Biochemist: Which surface does this 64-residue minibinder cover on ribonuclease HII from Bacteroidota?

The target is: MRSLPEGVEAGCDEAGRGCLAGPVFAAAVCLPVGFSHPLVRDSKQLSPTAREQARALIERCAIAWRVCRVDPRVIDAINILQASVLAMQMAVDGLPIRPDLVLVDGNYFRPFGGYTYRCEVKGDGRFLSVAAASILAKTHRDAFMEQLAAEYPGYGWGQNKGYPTAAHQQAIAERGVTPWHRLSFGRSGDTM

The starting binder is: MSKSEKWFEKSKKVVDFLEEEATKETQKRWYRMILENRKEYFSDDKAPEEAKELIEYLEKELKE

Structural biologist: A mostly helical patch, where two binder helices cover the target's hydrophobic Val70, Val74, Ile78, Leu86 and Met90 and their polar neighbours. Residues numbered above 64 are the target's, and the others we discuss are the binder's. All structures and outcomes come from scored predictions, not measurements.

Biochemist: The first trial changes Lys13 and Phe17 to Glu. What happens?

Structural biologist: In the first helix, Lys13 grazes Arg73 and Val74, while Phe17 rests against Val70, Val74, Leu86 and Met90. The variant scores far below the start and has no reliable placement. Putting a charge in that hydrophobic patch is probably costly, though the changes aren't separated.

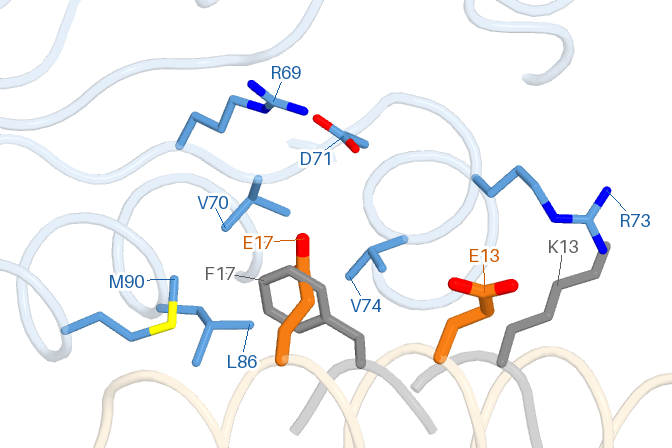
Lys13 to Glu and Phe17 to Glu, old side chains gray and new orange, with target residues including Arg73, Val74 and Leu86 in blue. Here and below, any dashes link polar atoms that lie close in one sampled model; a bond that most other predictions lack is treated as absent in the text.

Biochemist: What about Leu18 to Thr with Glu21 to Val?

Structural biologist: Further along that helix, Leu18 contacts Leu86 and Glu21 brushes Met90. Predicted affinity is much lower, and the binding position becomes uncertain. Smaller, more polar threonine may cover Leu86 poorly.

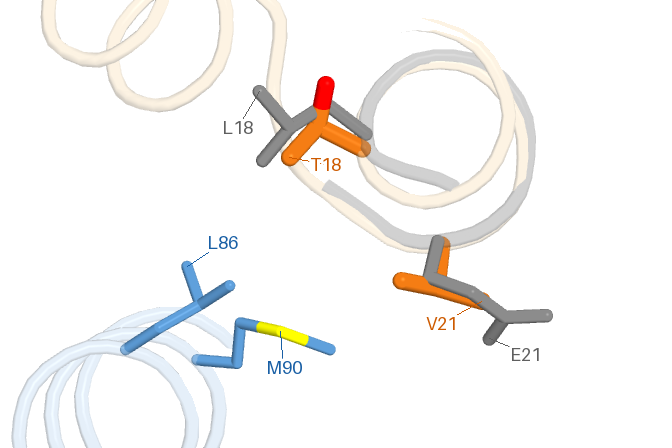
Leu18 to Thr and Glu21 to Val, overlaid on the earlier pose beside target Leu86 and Met90.

Biochemist: And Lys6 to Arg?

Structural biologist: Lys6, early in the first helix, has no consistent partner. The score is essentially unchanged. Arginine keeps the charge and finds no partner either, so the start remains the parent sequence.

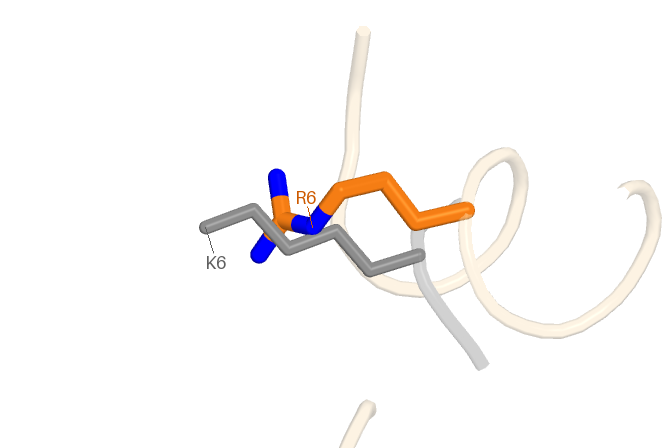
Lys6 to Arg, with no target residue near enough to draw.

Biochemist: How does Thr23 to Pro fare?

Structural biologist: Thr23, in the loop between the helices, only skims Asp93. The change is predicted to improve binding greatly and enters the parent sequence. Proline lies against Met90 and Asp93, and Ala22 and Thr26 also reach Met90, although Val14 eases off Ile78 and Glu25 approaches the like-charged Asp93. Proline's ring probably holds the loop in a shape that suits this surface.

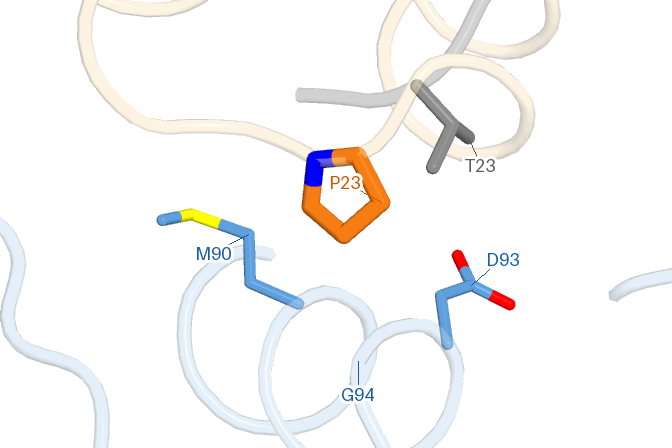
Thr23 to Pro beside target Met90, Asp93 and Gly94.

Biochemist: What of Pro23 to Thr with Glu25 to Ala?

Structural biologist: Pro23 contacts Met90 and Asp93, and Glu25, early in the second helix, sits near Asp93. This scores far below the parent sequence. Thr23 contacts only Asp93, Ala25 has no steady partner, and Thr26 loses Met90 and its backbone hydrogen bond with Asp93. Any relief of repulsion seems insufficient to offset losing proline.

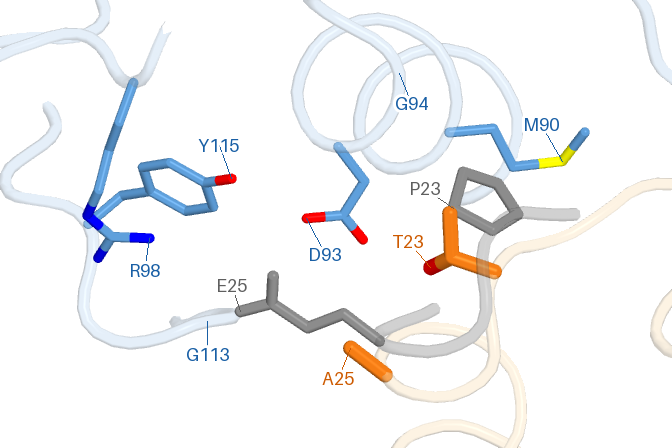
Pro23 to Thr and Glu25 to Ala near target Met90, Asp93 and Gly113.

Biochemist: And Lys13 to Asn with Arg29 to Gly?

Structural biologist: Lys13 lightly touches Arg73 and Val74. Arg29, in the second helix, forms a salt bridge with Asp93, hydrogen-bonds to Gln89 and leans on Phe112. The pair is far inferior by the score. Asn13 gains a hydrogen bond to Arg73, but Gly29 keeps none of arginine's contacts. That loss is the likely cause, and glycine may also weaken the helix.

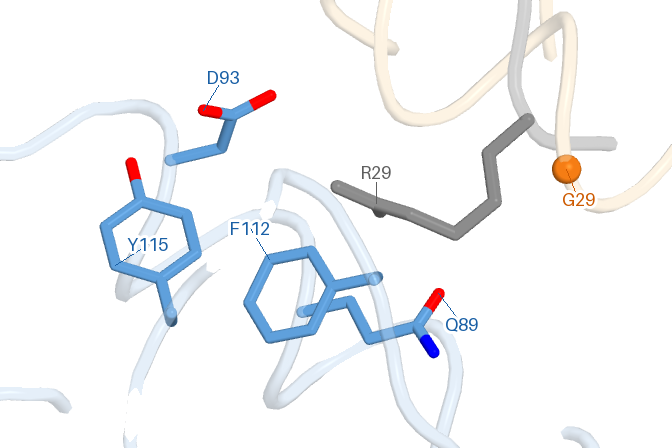
Arg29 to Gly with target Gln89, Asp93 and Phe112.

Biochemist: What does Phe17 to Trp with Thr26 to Glu do?

Structural biologist: Phe17 occupies the hydrophobic patch, while Thr26, in the second helix, touches Met90 and hydrogen-bonds to Asp93. Together the changes are predicted to impair binding severely. No dependable pose emerges. Tryptophan may be too large here, and glutamate could repel Asp93.

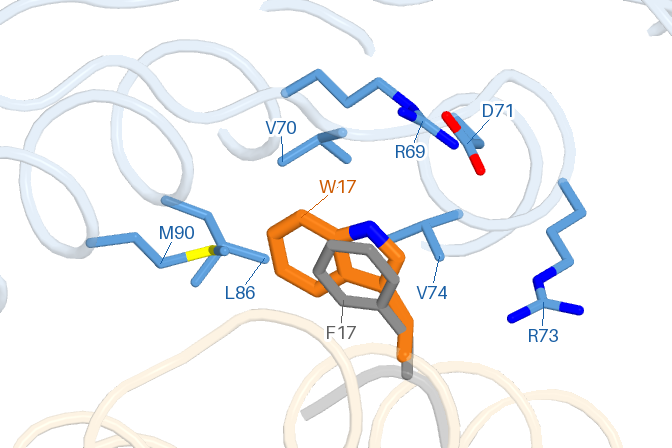
Phe17 to Trp, overlaid on the earlier pose among target Val70, Val74, Leu86 and Met90.

Biochemist: And Val14 to Leu with Ala22 to Lys?

Structural biologist: Val14, in the first helix, grazes Val74, Ala77 and Ile78, and the loop's Ala22 meets Met90. Predicted affinity is far lower. Leu14 reaches Ile78 and Lys22 still meets Met90, but Leu18 loses Leu86 and Pro23 loses Met90. The larger side chains may displace their neighbours.

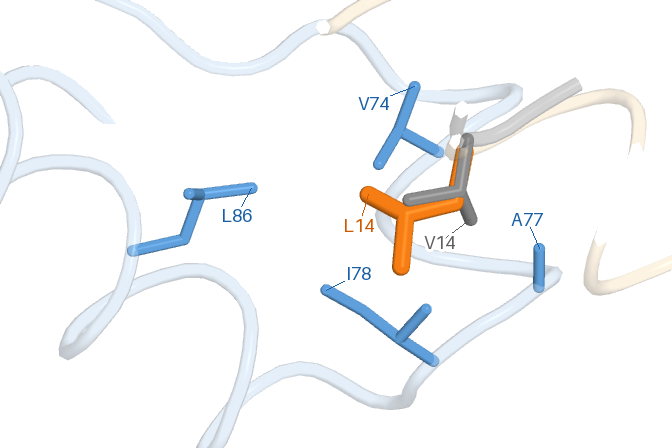
Val14 to Leu with target Val74, Ala77, Ile78 and Leu86.

Biochemist: How about Ala22 to Val with Met33 to Asp?

Structural biologist: Ala22 sits against Met90, and Met33, in the second helix, just reaches Arg110. This trial scores far below the parent sequence. There is no trustworthy pose to interpret, but branched valine might crowd the loop, and aspartate generally suits helices poorly.

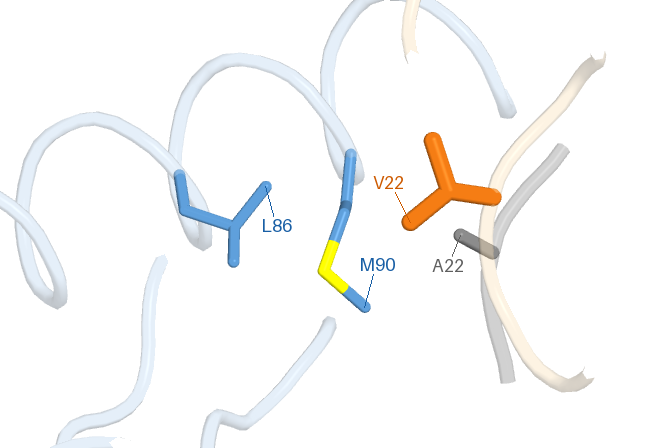
Ala22 to Val near target Leu86 and Met90.

Biochemist: And Pro23 to Thr with Met33 to Leu?

Structural biologist: Pro23 rests on Met90 and Asp93, while Met33 brushes Arg110. By the score, the variant is greatly inferior. Leu33 settles against Arg110 and Trp30 gains Val85, but Thr23 hardly reaches Asp93, and Thr26 again loses Met90 and the backbone hydrogen bond. The loop is the likelier cause.

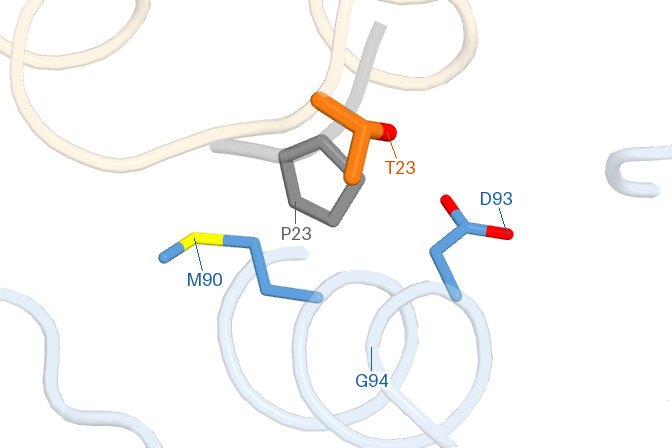
Pro23 to Thr beside target Met90, Asp93 and Gly94.

Biochemist: What happens with Phe17 to Gln and Glu21 to Ile?

Structural biologist: Phe17 covers Val70, Val74, Leu86 and Met90, and Glu21 skims Met90. Predicted affinity is much lower, with no convincing placement. Polar glutamine probably cannot replace the ring, even with a new hydrophobic residue one turn away.

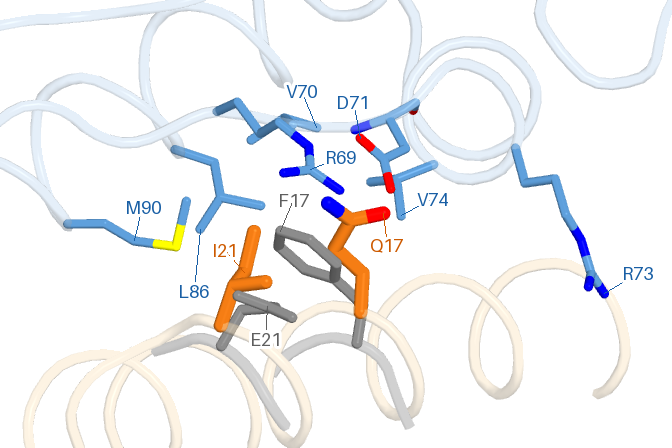
Phe17 to Gln and Glu21 to Ile near target Val70, Val74, Leu86 and Met90.

Biochemist: And Trp30 to Phe with Met33 to Trp?

Structural biologist: Trp30, in the second helix, lies against Ile78, Gln82 and Leu86 and hydrogen-bonds to Gln89, while Met33 grazes Arg110. The pair scores far below the parent sequence and cannot be placed reliably. Phenylalanine is smaller and lacks the ring NH for that bond, which may explain it.

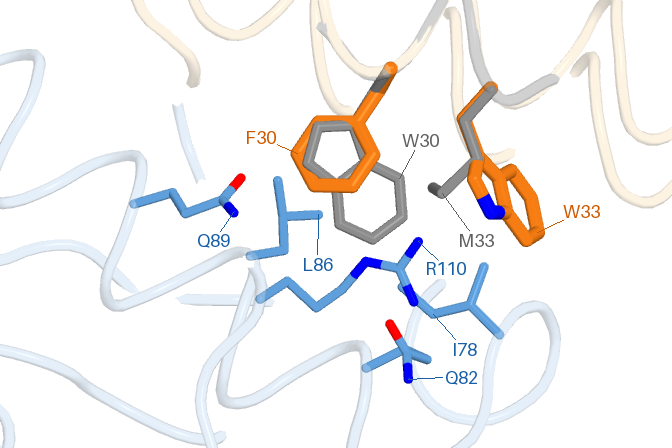
Trp30 to Phe and Met33 to Trp, overlaid on the earlier pose near target Ile78, Gln89 and Arg110.

Biochemist: What about Thr26 to His with Met33 to Asp?

Structural biologist: Thr26 touches Met90 and bonds to Asp93, and Met33 skims Arg110. These changes are predicted to impair binding greatly, leaving the pose unresolved. Histidine may not fit threonine's space, but Asp33 could equally be responsible.

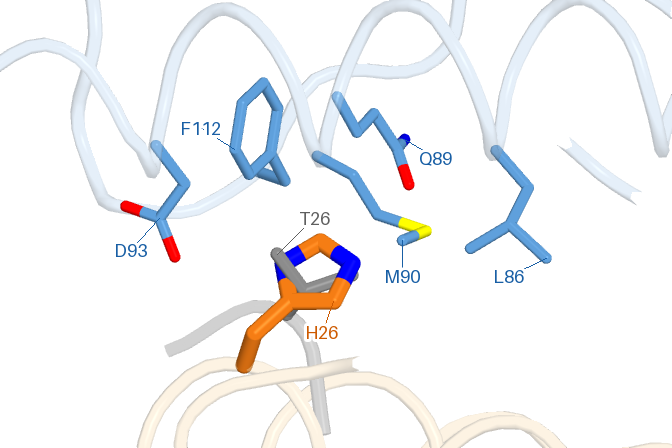
Thr26 to His with target Gln89, Met90 and Asp93.

Biochemist: And Lys10 to Asn with Lys13 to Ile?

Structural biologist: In the first helix, Lys10 contacts Ala77, and Lys13 brushes Arg73 and Val74. Predicted affinity is higher, and both changes join the parent sequence. Asn10 adds a hydrogen bond to Ala77's backbone, while Ile13 nestles against Arg73, Val74 and Ala77. Either the bond or the added nonpolar contact could account for the gain.

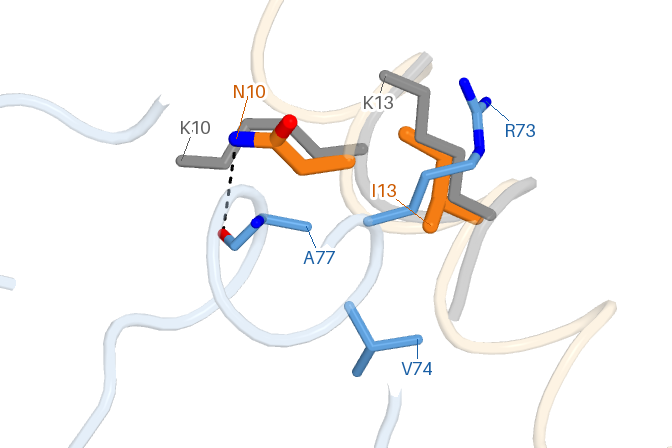
Lys10 to Asn and Lys13 to Ile with target Arg73, Val74 and Ala77.

Biochemist: How does Asn10 to Asp with Pro23 to Thr fare?

Structural biologist: Asn10 bonds to Ala77's backbone, and Pro23 meets Met90 and Asp93. The variant scores below the parent sequence. Asp10 still touches Ala77 but loses the bond, presumably because its side chain lacks a donor. Ile13 loses Ala77, and positions 23 and 26 lose Met90, so both changes may contribute.

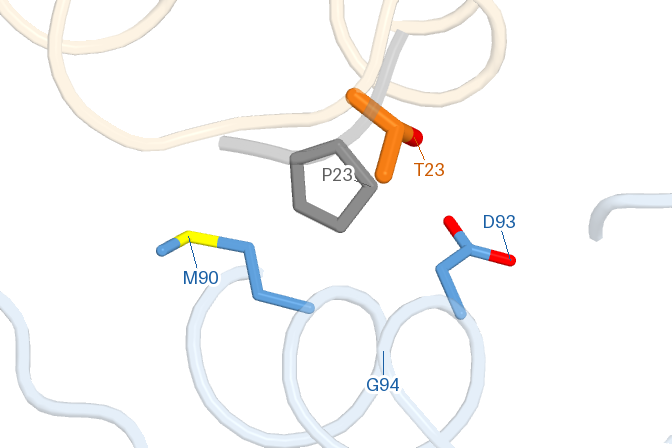
Pro23 to Thr near target Met90, Asp93 and Gly94.

Biochemist: And Met33 to Trp with Tyr41 to Lys?

Structural biologist: Met33 now rests on Arg110, while Tyr41, further along the second helix, has no steady partner. The pair is superior by the score and is kept. Trp33 spans Ile78, Gln82, Arg110 and Met192, and Lys41 grazes Met192. Lys6 reaches Asp190, and Asn10 touches Met192 and moves its hydrogen bond to Asp190's backbone. The broad ring probably extends the interface, though its effect isn't isolated. This also suggests that replacing Trp30 is what hurts the earlier Trp33 variant.

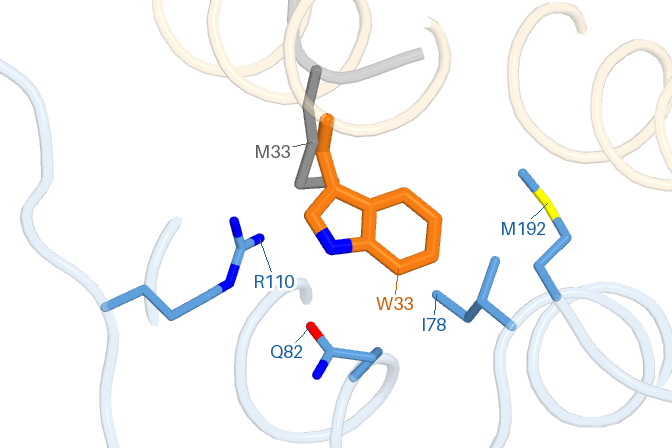
Met33 to Trp among target Ile78, Gln82, Arg110 and Met192.

Biochemist: Which design is best overall?

Structural biologist: That one, carrying Asn10, Ile13, Pro23, Trp33 and Lys41. It scores far above the start, with a confidently predicted interface.

Its sequence is: MSKSEKWFENSKIVVDFLEEEAPKETQKRWYRWILENRKEKFSDDKAPEEAKELIEYLEKELKE

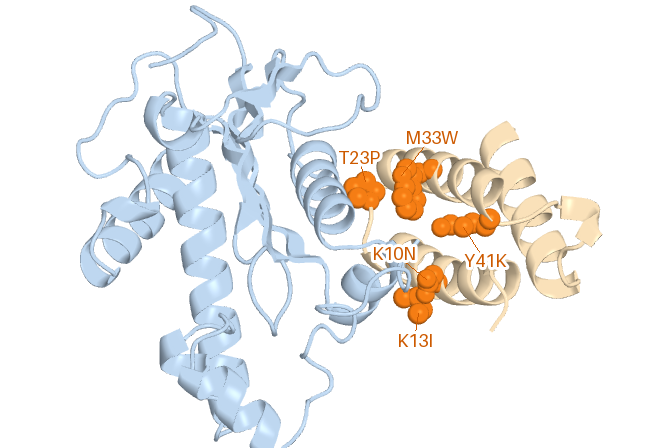
The final complex, target pale blue and binder pale orange, with side chains that differ from the start as orange spheres.

Biochemist: So what does this target want from a binder?

Structural biologist: The predictions favor a hydrophobic centre: Phe17 and Leu18 over the patch around Leu86, and Trp30 covering Ile78 while bonding to Gln89. Near Met90 and Asp93 they favor a compact loop with Ala22 and Pro23, a small hydrogen-bonding Thr26 and a positive Arg29. At the edge, they favor a donor at position 10, a nonpolar side chain at 13 and a large aromatic at 33, with Asn10 and Trp33 reaching the target's C-terminal loop.

Only proline's benefit is isolated, so the rest is inferred from contacts and paired changes. On that evidence, avoid polar or larger residues at 17, extra bulk at 14, 22 or 26, aspartate at 10 or 33, and giving up Pro23, Arg29 or Trp30.